Researcher: The target is a four helix bundle protein from Gemmatimonadota: MKPHERFVAWQQCHRLTLLTYQLTQAFPKSELYGITSQMRRSAYSAAANIVEGCAKRGASEFRRFLDISLGSLAELSYFALLARDLKFLSHDAWLEFERVHEVAGKTTMGLHRAMARRAARGPQTFKPPNRQTA

The starting antibody Fv, numbered sequentially along each chain, is: VH: QVQLQESGPGLVKPSQTLSLTCSFSGFSLSERGMGVGWIRQPSGKGLEWLAHISWDDKKNYNPSLKSRLTISKDTSKNQVSLKITSVTAADTAVYFCARLIGNNSSLYSWGQGTLVTVSS VL: DIQMTQSTSSLSASVGDRVTITCRASQSIGYKLNWYQQKPGKAVKLLIYWTLIVYSGVPSRFSGSGSGTDYTLTISSLQQEDFATYFCQQSYGTSSTFGQGTKLEIK

In silico complex, binder last:
């Protein structure tokens, strides 16, 4: 099991990424390099930054990557709203997306807070990335 | 909210054409990404996917039954129809329609089903 | 044609147990695996789609996992209302197929 796989935040961001790919499959082909590309990039960026952050040394560095993940999640929420208002997403599909997005956001923020607390305690209390538990 | 209701003849004689209608509410096939599929279940047996039709009129059929199946939609009436030609006793089943979202065959909401019996 | 196999046709377990139901595809299906619950006299319900995504209104005790050809539905603490038949379905190919079902019986 890879180090990032034990984090609920990553699990939820990965689920959100899969949902984003499923829903954007129905978007107009003219948007392939427009909103489709932007939504998919925002989604996998949220998950990928958790992966990169947990491979770094130290809680402070991990927290910086979690900031990037949180920014990507915010950007993704905007694109989902835009897609709904342009009628690329039905209202029902947008509600399902928002439910999954909310859980991903809450768990990522929780992990960010945990890393902020660990960073305040000092570097000697933080082990290198080859961790096997959450 | 989202509701689907199957209607059909109940009883059909062998060699005839079976016609089924799915009437639905709470979504429209004018909305991008929406679709409707048909599934059947013979008594005491598993589920068999038959066909689906998407908002953009893309159709997919179970290849073992494709020569006998026709799916169509009437977007203004919120209806999807399925026809199965040359029926036999093997076509006796409960028939379900279900809503799809996206291009996949994930079946988000199902009707209650309608029994069709093929009997002479 | 992608065949879906649920090797266990019937399972017995007690309320509170952790239950796993497995599903194998005849080829890799790229996470496009769904789980459904069927109870007698009730509409079929979607539980999980694309292997991991728990559908709206489904209790959190339901989860999915797997990749490639091997997929699992897990109920973390079995409840009385979970007595039902469970089907997997692949949505990878142009035609979809279901597993034959696993009936979950409560001891």

Modeller: All structures here are computed, and every verdict on binding is a prediction from scoring a modelled interface, not a measurement.

Researcher: What does VL Ile53→Lys, in CDR-L2, do?

Modeller: It is predicted to diminish binding sharply. The isoleucine rests against the target's Leu18 and Leu19, a hydrophobic patch on a helix. With lysine, the antibody cannot be placed reliably, probably because burying a charge against two leucines is costly.

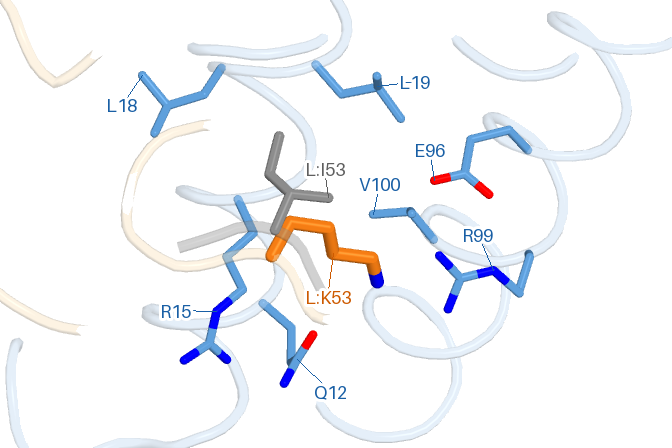
VL Ile53→Lys is laid onto the earlier pose, with the old side chain gray, the new one orange, and target residues including Leu18 and Leu19 blue. These views use one predicted model apiece and draw its polar contacts as dashes; some don't hold up in repeat predictions, and the text doesn't count them.

Researcher: And VL Tyr49→Arg, in the framework?

Modeller: That mutant is far inferior by the score. The tyrosine lies against target Leu19 and Gln22 and hydrogen-bonds to Glu96. Arginine could in principle pair with that glutamate, but no dependable binding mode emerges, suggesting that the ring's packing matters too.

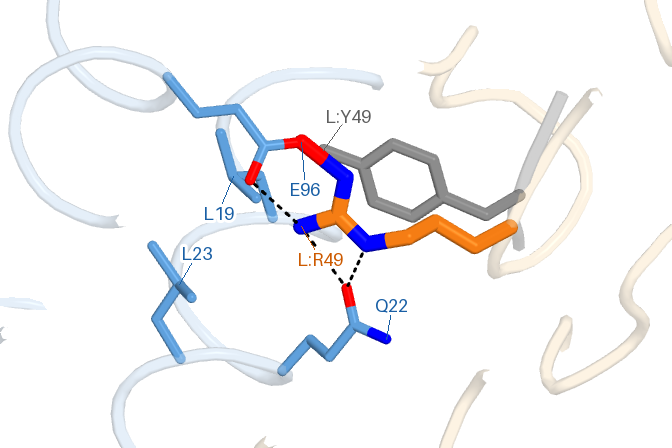
VL Tyr49→Arg is shown with target Leu19, Gln22, Leu23 and Glu96.

Researcher: How does VL Tyr55→Gln fare, in CDR-L2?

Modeller: The predicted effect is strongly negative. The tyrosine leans on target Glu96, whereas the mutant's placement is uncertain. A flexible amide may be a poor replacement for a broad, rigid ring.

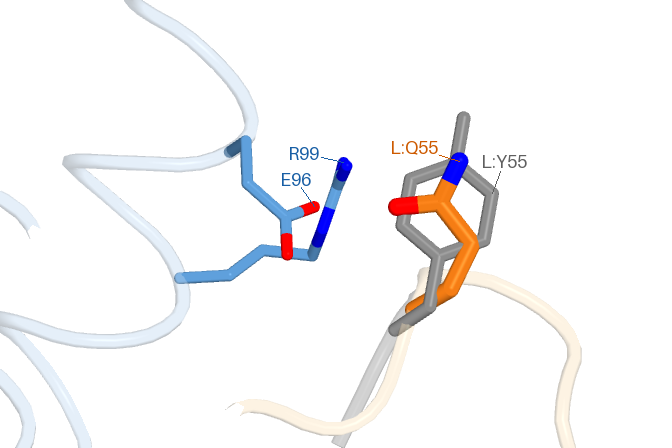
VL Tyr55→Gln is shown with target Glu96 and Arg99.

Researcher: What about VH Ile101→Met, in CDR-H3?

Modeller: It is predicted to boost binding, and this mutant becomes the current lead. Isoleucine only grazes target Gln22, Leu23 and Ala93, while methionine settles against Asp92 and Ala93. Its longer, unbranched chain plausibly reaches that helix more easily. The gain comes even though VL Leu52 and Ile53 lose their packing against target Leu18.

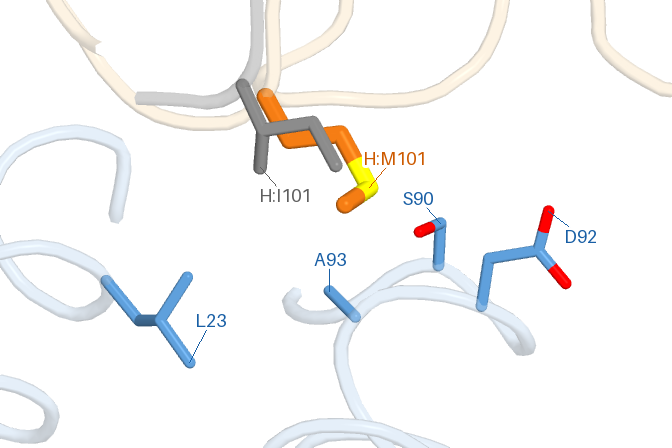
VH Ile101→Met is shown with target Leu23, Ser90, Asp92 and Ala93.

Researcher: What follows from VL Leu52→Arg, in CDR-L2?

Modeller: By the score, it is far inferior to the current lead. The leucine touches target Arg15 and hydrogen-bonds to it through its own backbone. The mutant yields no trustworthy complex, perhaps because the two arginines repel each other.

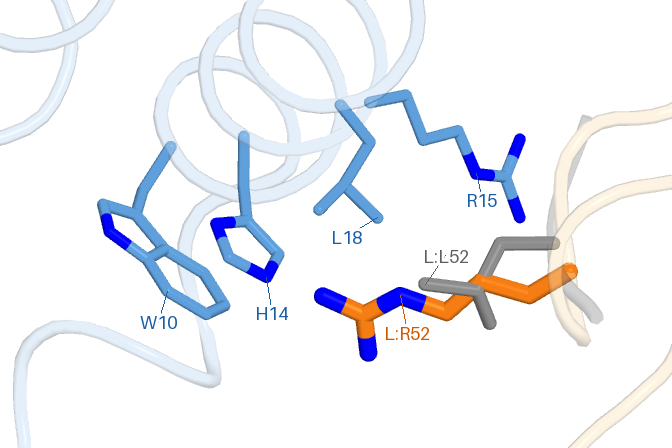
VL Leu52→Arg is shown with target Trp10, His14, Arg15 and Leu18.

Researcher: And VH Arg32→Tyr, in CDR-H1?

Modeller: This substitution is predicted to diminish binding greatly. The arginine hydrogen-bonds to the backbone of target Ala26 and nestles among Ala26, Phe27, Pro28 and Phe88. Tyrosine leaves the docking unresolved. Its stiff ring probably cannot reproduce that combination of packing and hydrogen bonding.

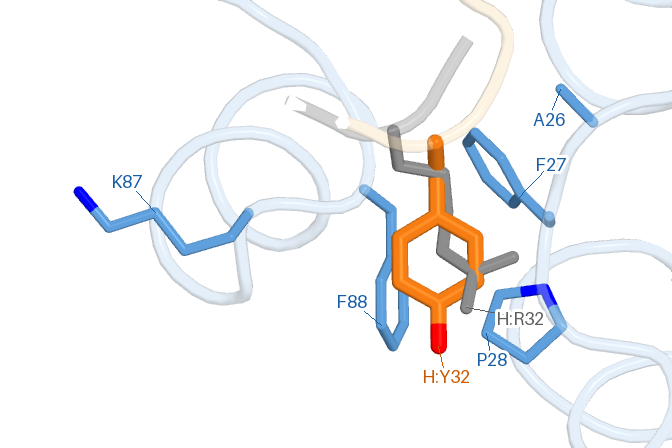
VH Arg32→Tyr is shown with target Ala26, Phe27, Pro28 and Phe88.

Researcher: What does VH Ser106→Tyr do, in CDR-H3?

Modeller: It has a large negative predicted effect. Serine just brushes target Gln22, and tyrosine just brushes Leu19. The antibody also shifts: VH Met101 leaves target Asp92 and Ala93, and VH Arg32 stops packing against target Ala26. The added bulk seems to displace useful contacts.

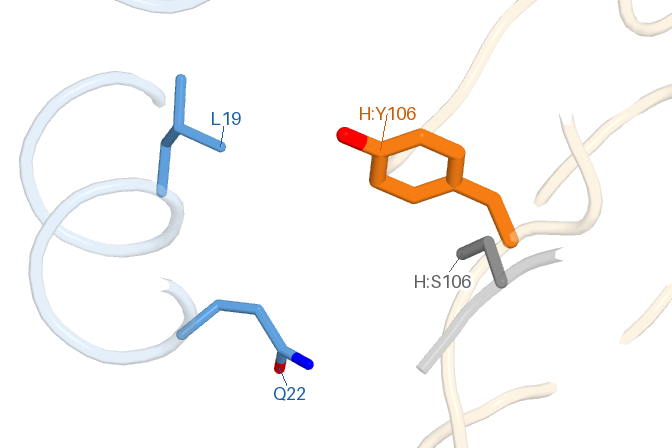
VH Ser106→Tyr is shown with target Leu19 and Gln22.

Researcher: How about VH Glu31→Arg, in CDR-H1?

Modeller: The score rates it far inferior. Glutamate sits against Ser90 in a target loop, and with arginine the complex has no convincing arrangement. The reversed charge or the extra length may be responsible, but that contact does not settle which.

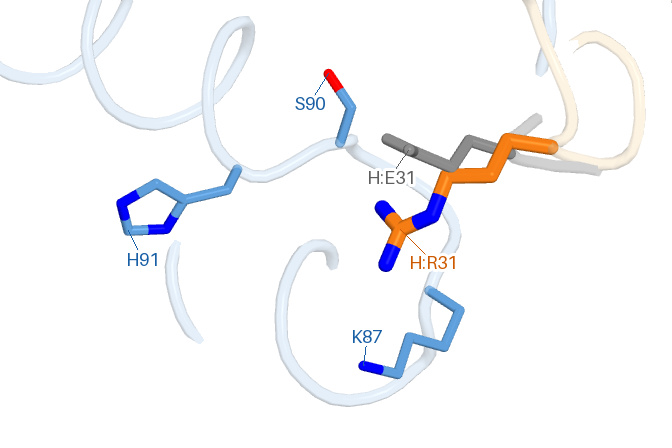
VH Glu31→Arg is shown with target Lys87, Ser90 and His91.

Researcher: And VL Ser56→Phe, in CDR-L2?

Modeller: Predicted binding is greatly diminished. Both side chains meet target Arg99, so the ring finds no new partner, and elsewhere VH Arg32 loses its packing against target Ala26. These modest changes do not explain so large a drop.

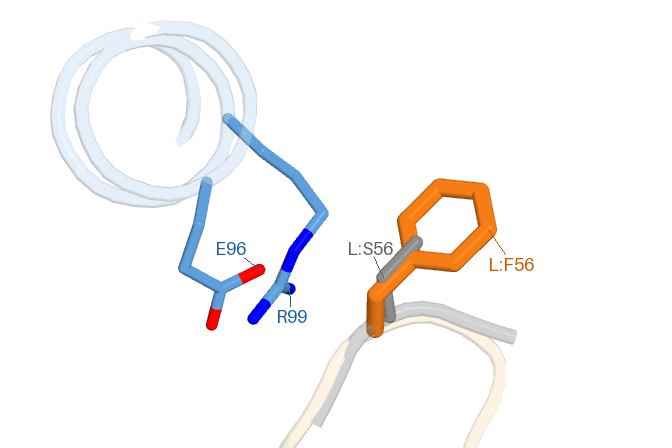
VL Ser56→Phe is shown with target Glu96 and Arg99.

Researcher: What about VH Arg99→Ala, in CDR-H3?

Modeller: It is superior by the score and joins VH Met101 in the current lead. The arginine forms a salt bridge with target Asp92, while alanine has no lasting contact. VH Tyr108 also loses its hydrogen bond to target Gln22. In exchange, VH Glu31 hydrogen-bonds to the backbone of target His91, VH Met34 meets target Ser90, and VH Met101 reaches target Glu96. Removing a long side chain may let its neighbours fit well enough to outweigh the salt bridge.

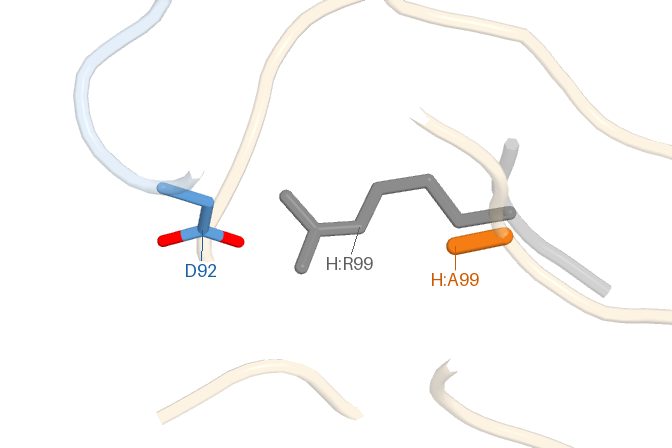
VH Arg99→Ala is shown with target Asp92.

Researcher: How does VL Tyr55→Phe compare?

Modeller: The predicted effect is about neutral, so the current lead keeps tyrosine. Either ring rests on target Glu96. Together with the earlier glutamine mutant, this suggests that the ring matters and the hydroxyl is dispensable.

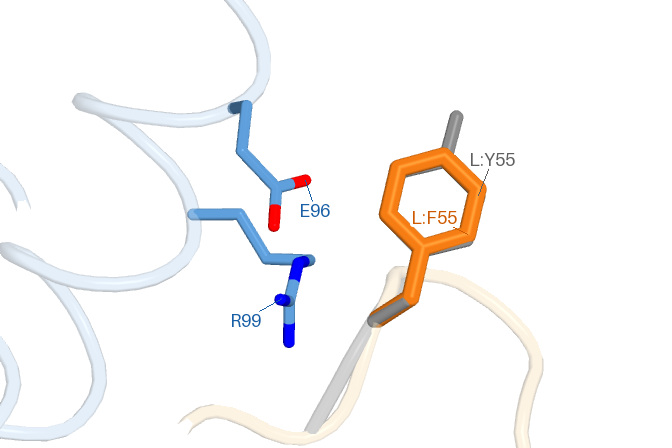
VL Tyr55→Phe is shown with target Glu96 and Arg99.

Researcher: What does VH Asn104→His do, in CDR-H3?

Modeller: It is predicted to diminish binding severely. Neither residue engages the target consistently, but VL Tyr49 loses contact with target Gln22. The larger side chain may disturb the site indirectly, though the cause is unclear.

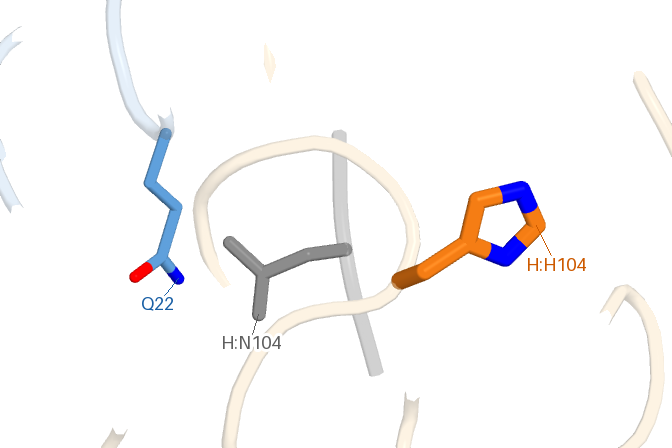
VH Asn104→His is shown with target Gln22.

Researcher: And VH Asn104→Asp?

Modeller: The predicted effect is positive, and the substitution enters the current lead. Unlike asparagine, aspartate both touches and hydrogen-bonds to target Gln22. Target Gln25 gains a hydrogen bond from VL Lys32 and packing from VL Trp50, although packing is lost between VH Trp55 and target Ala26, and between VL Leu52 and target Arg15. Aspartate keeps asparagine's size, which histidine exceeds, and is a stronger hydrogen-bond acceptor, which probably suits the glutamine's amide.

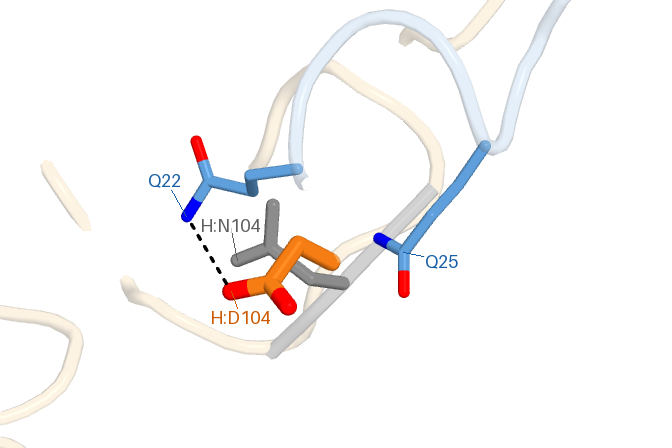
VH Asn104→Asp is shown with target Gln22 and Gln25.

Researcher: What happens with VH Tyr108→Gln, in CDR-H3?

Modeller: That mutant is far inferior by the score. In the current lead, the tyrosine lies against target Asp92 and hydrogen-bonds to it, whereas glutamine merely skims target Gln22. VH Glu31, Met34 and Met101 also lose their respective contacts with target His91, Ser90 and Asp92, while VL Leu52 regains packing against target Arg15. The ring appears to brace the VH side of the interface.

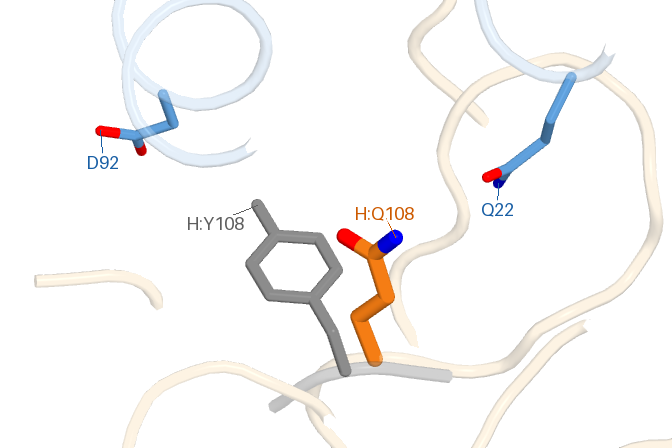
VH Tyr108→Gln is shown with target Gln22 and Asp92.

Researcher: How about VL Ser56→Gly?

Modeller: Predicted binding is essentially unchanged, and serine stays. It rests against target Arg99, while glycine makes only glancing contact with Glu96 and Arg99. Given the phenylalanine result, being small may matter more here than the contact itself.

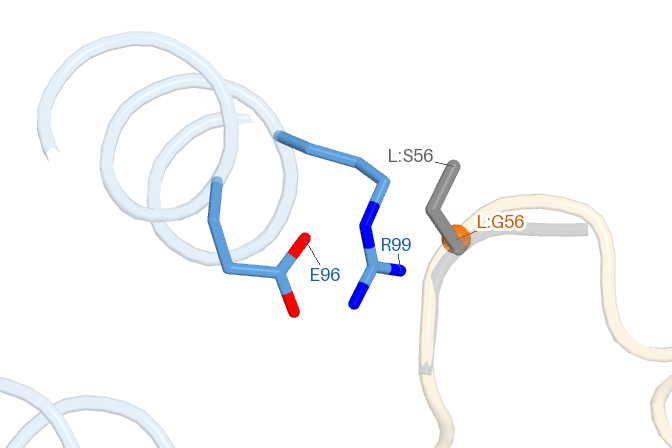
VL Ser56→Gly is shown with target Glu96 and Arg99.

Researcher: What does VH Arg32→Tyr do in the current lead?

Modeller: Its predicted effect is again strongly negative. Arginine still hydrogen-bonds to the backbone of target Ala26 and contacts Ala26, Pro28 and Phe88, while the tyrosine mutant cannot be positioned with confidence. The preference thus persists through the intervening CDR-H3 changes.

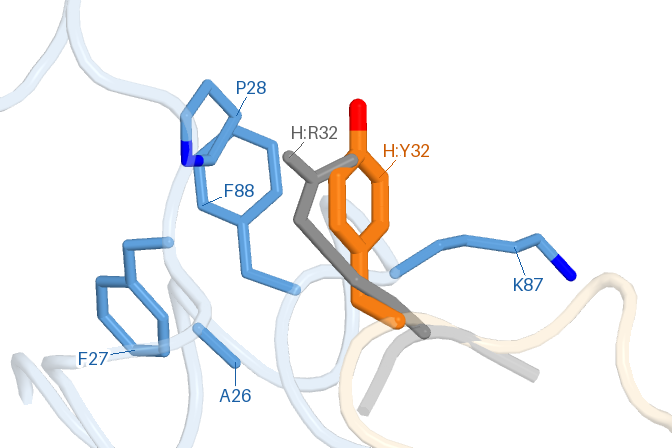
VH Arg32→Tyr is shown with target Ala26, Phe27, Pro28 and Phe88.

Researcher: Which design comes out best overall?

Modeller: The one carrying VH Arg99→Ala, Ile101→Met and Asn104→Asp, all in CDR-H3. It is far superior to the start by the score, and its interface is predicted with confidence: VH: QVQLQESGPGLVKPSQTLSLTCSFSGFSLSERGMGVGWIRQPSGKGLEWLAHISWDDKKNYNPSLKSRLTISKDTSKNQVSLKITSVTAADTAVYFCAALMGNDSSLYSWGQGTLVTVSS VL: DIQMTQSTSSLSASVGDRVTITCRASQSIGYKLNWYQQKPGKAVKLLIYWTLIVYSGVPSRFSGSGSGTDYTLTISSLQQEDFATYFCQQSYGTSSTFGQGTKLEIK

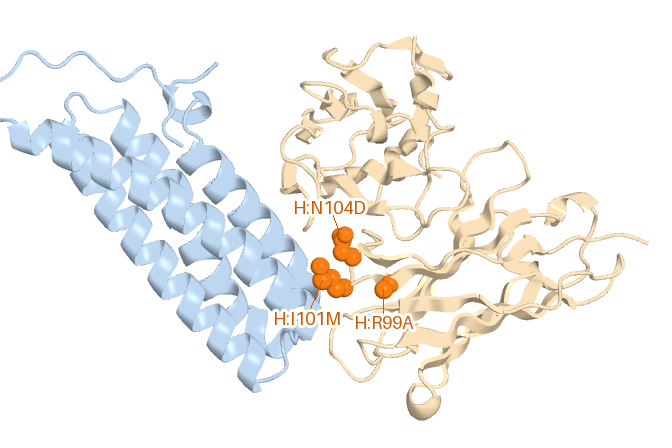
The final complex has the target in pale blue, the binder in pale orange, and side chains that differ from the start as orange spheres.

Researcher: So what does this target want from a binder?

Modeller: In VL, the predictions favor hydrophobic Ile53 against target Leu18 and Leu19, Tyr49 spanning target Leu19, Gln22 and Glu96, an aromatic ring at 55 against target Glu96, and a small residue at 56.

In VH, they favor Arg32 at the backbone of target Ala26, Glu31 beside target Ser90 and His91, and Tyr108 on target Asp92. They also prefer a small alanine at VH 99, a flexible methionine at VH 101 reaching target Asp92, Ala93 and Glu96, and a compact acceptor, aspartate, at VH 104 facing target Gln22.

They disfavor new positive charges at VL 49, 52 and 53 or VH 31, bulky rings at VL 56 or VH 32, 104 and 106, and glutamine in place of the tyrosines at VL 55 and VH 108.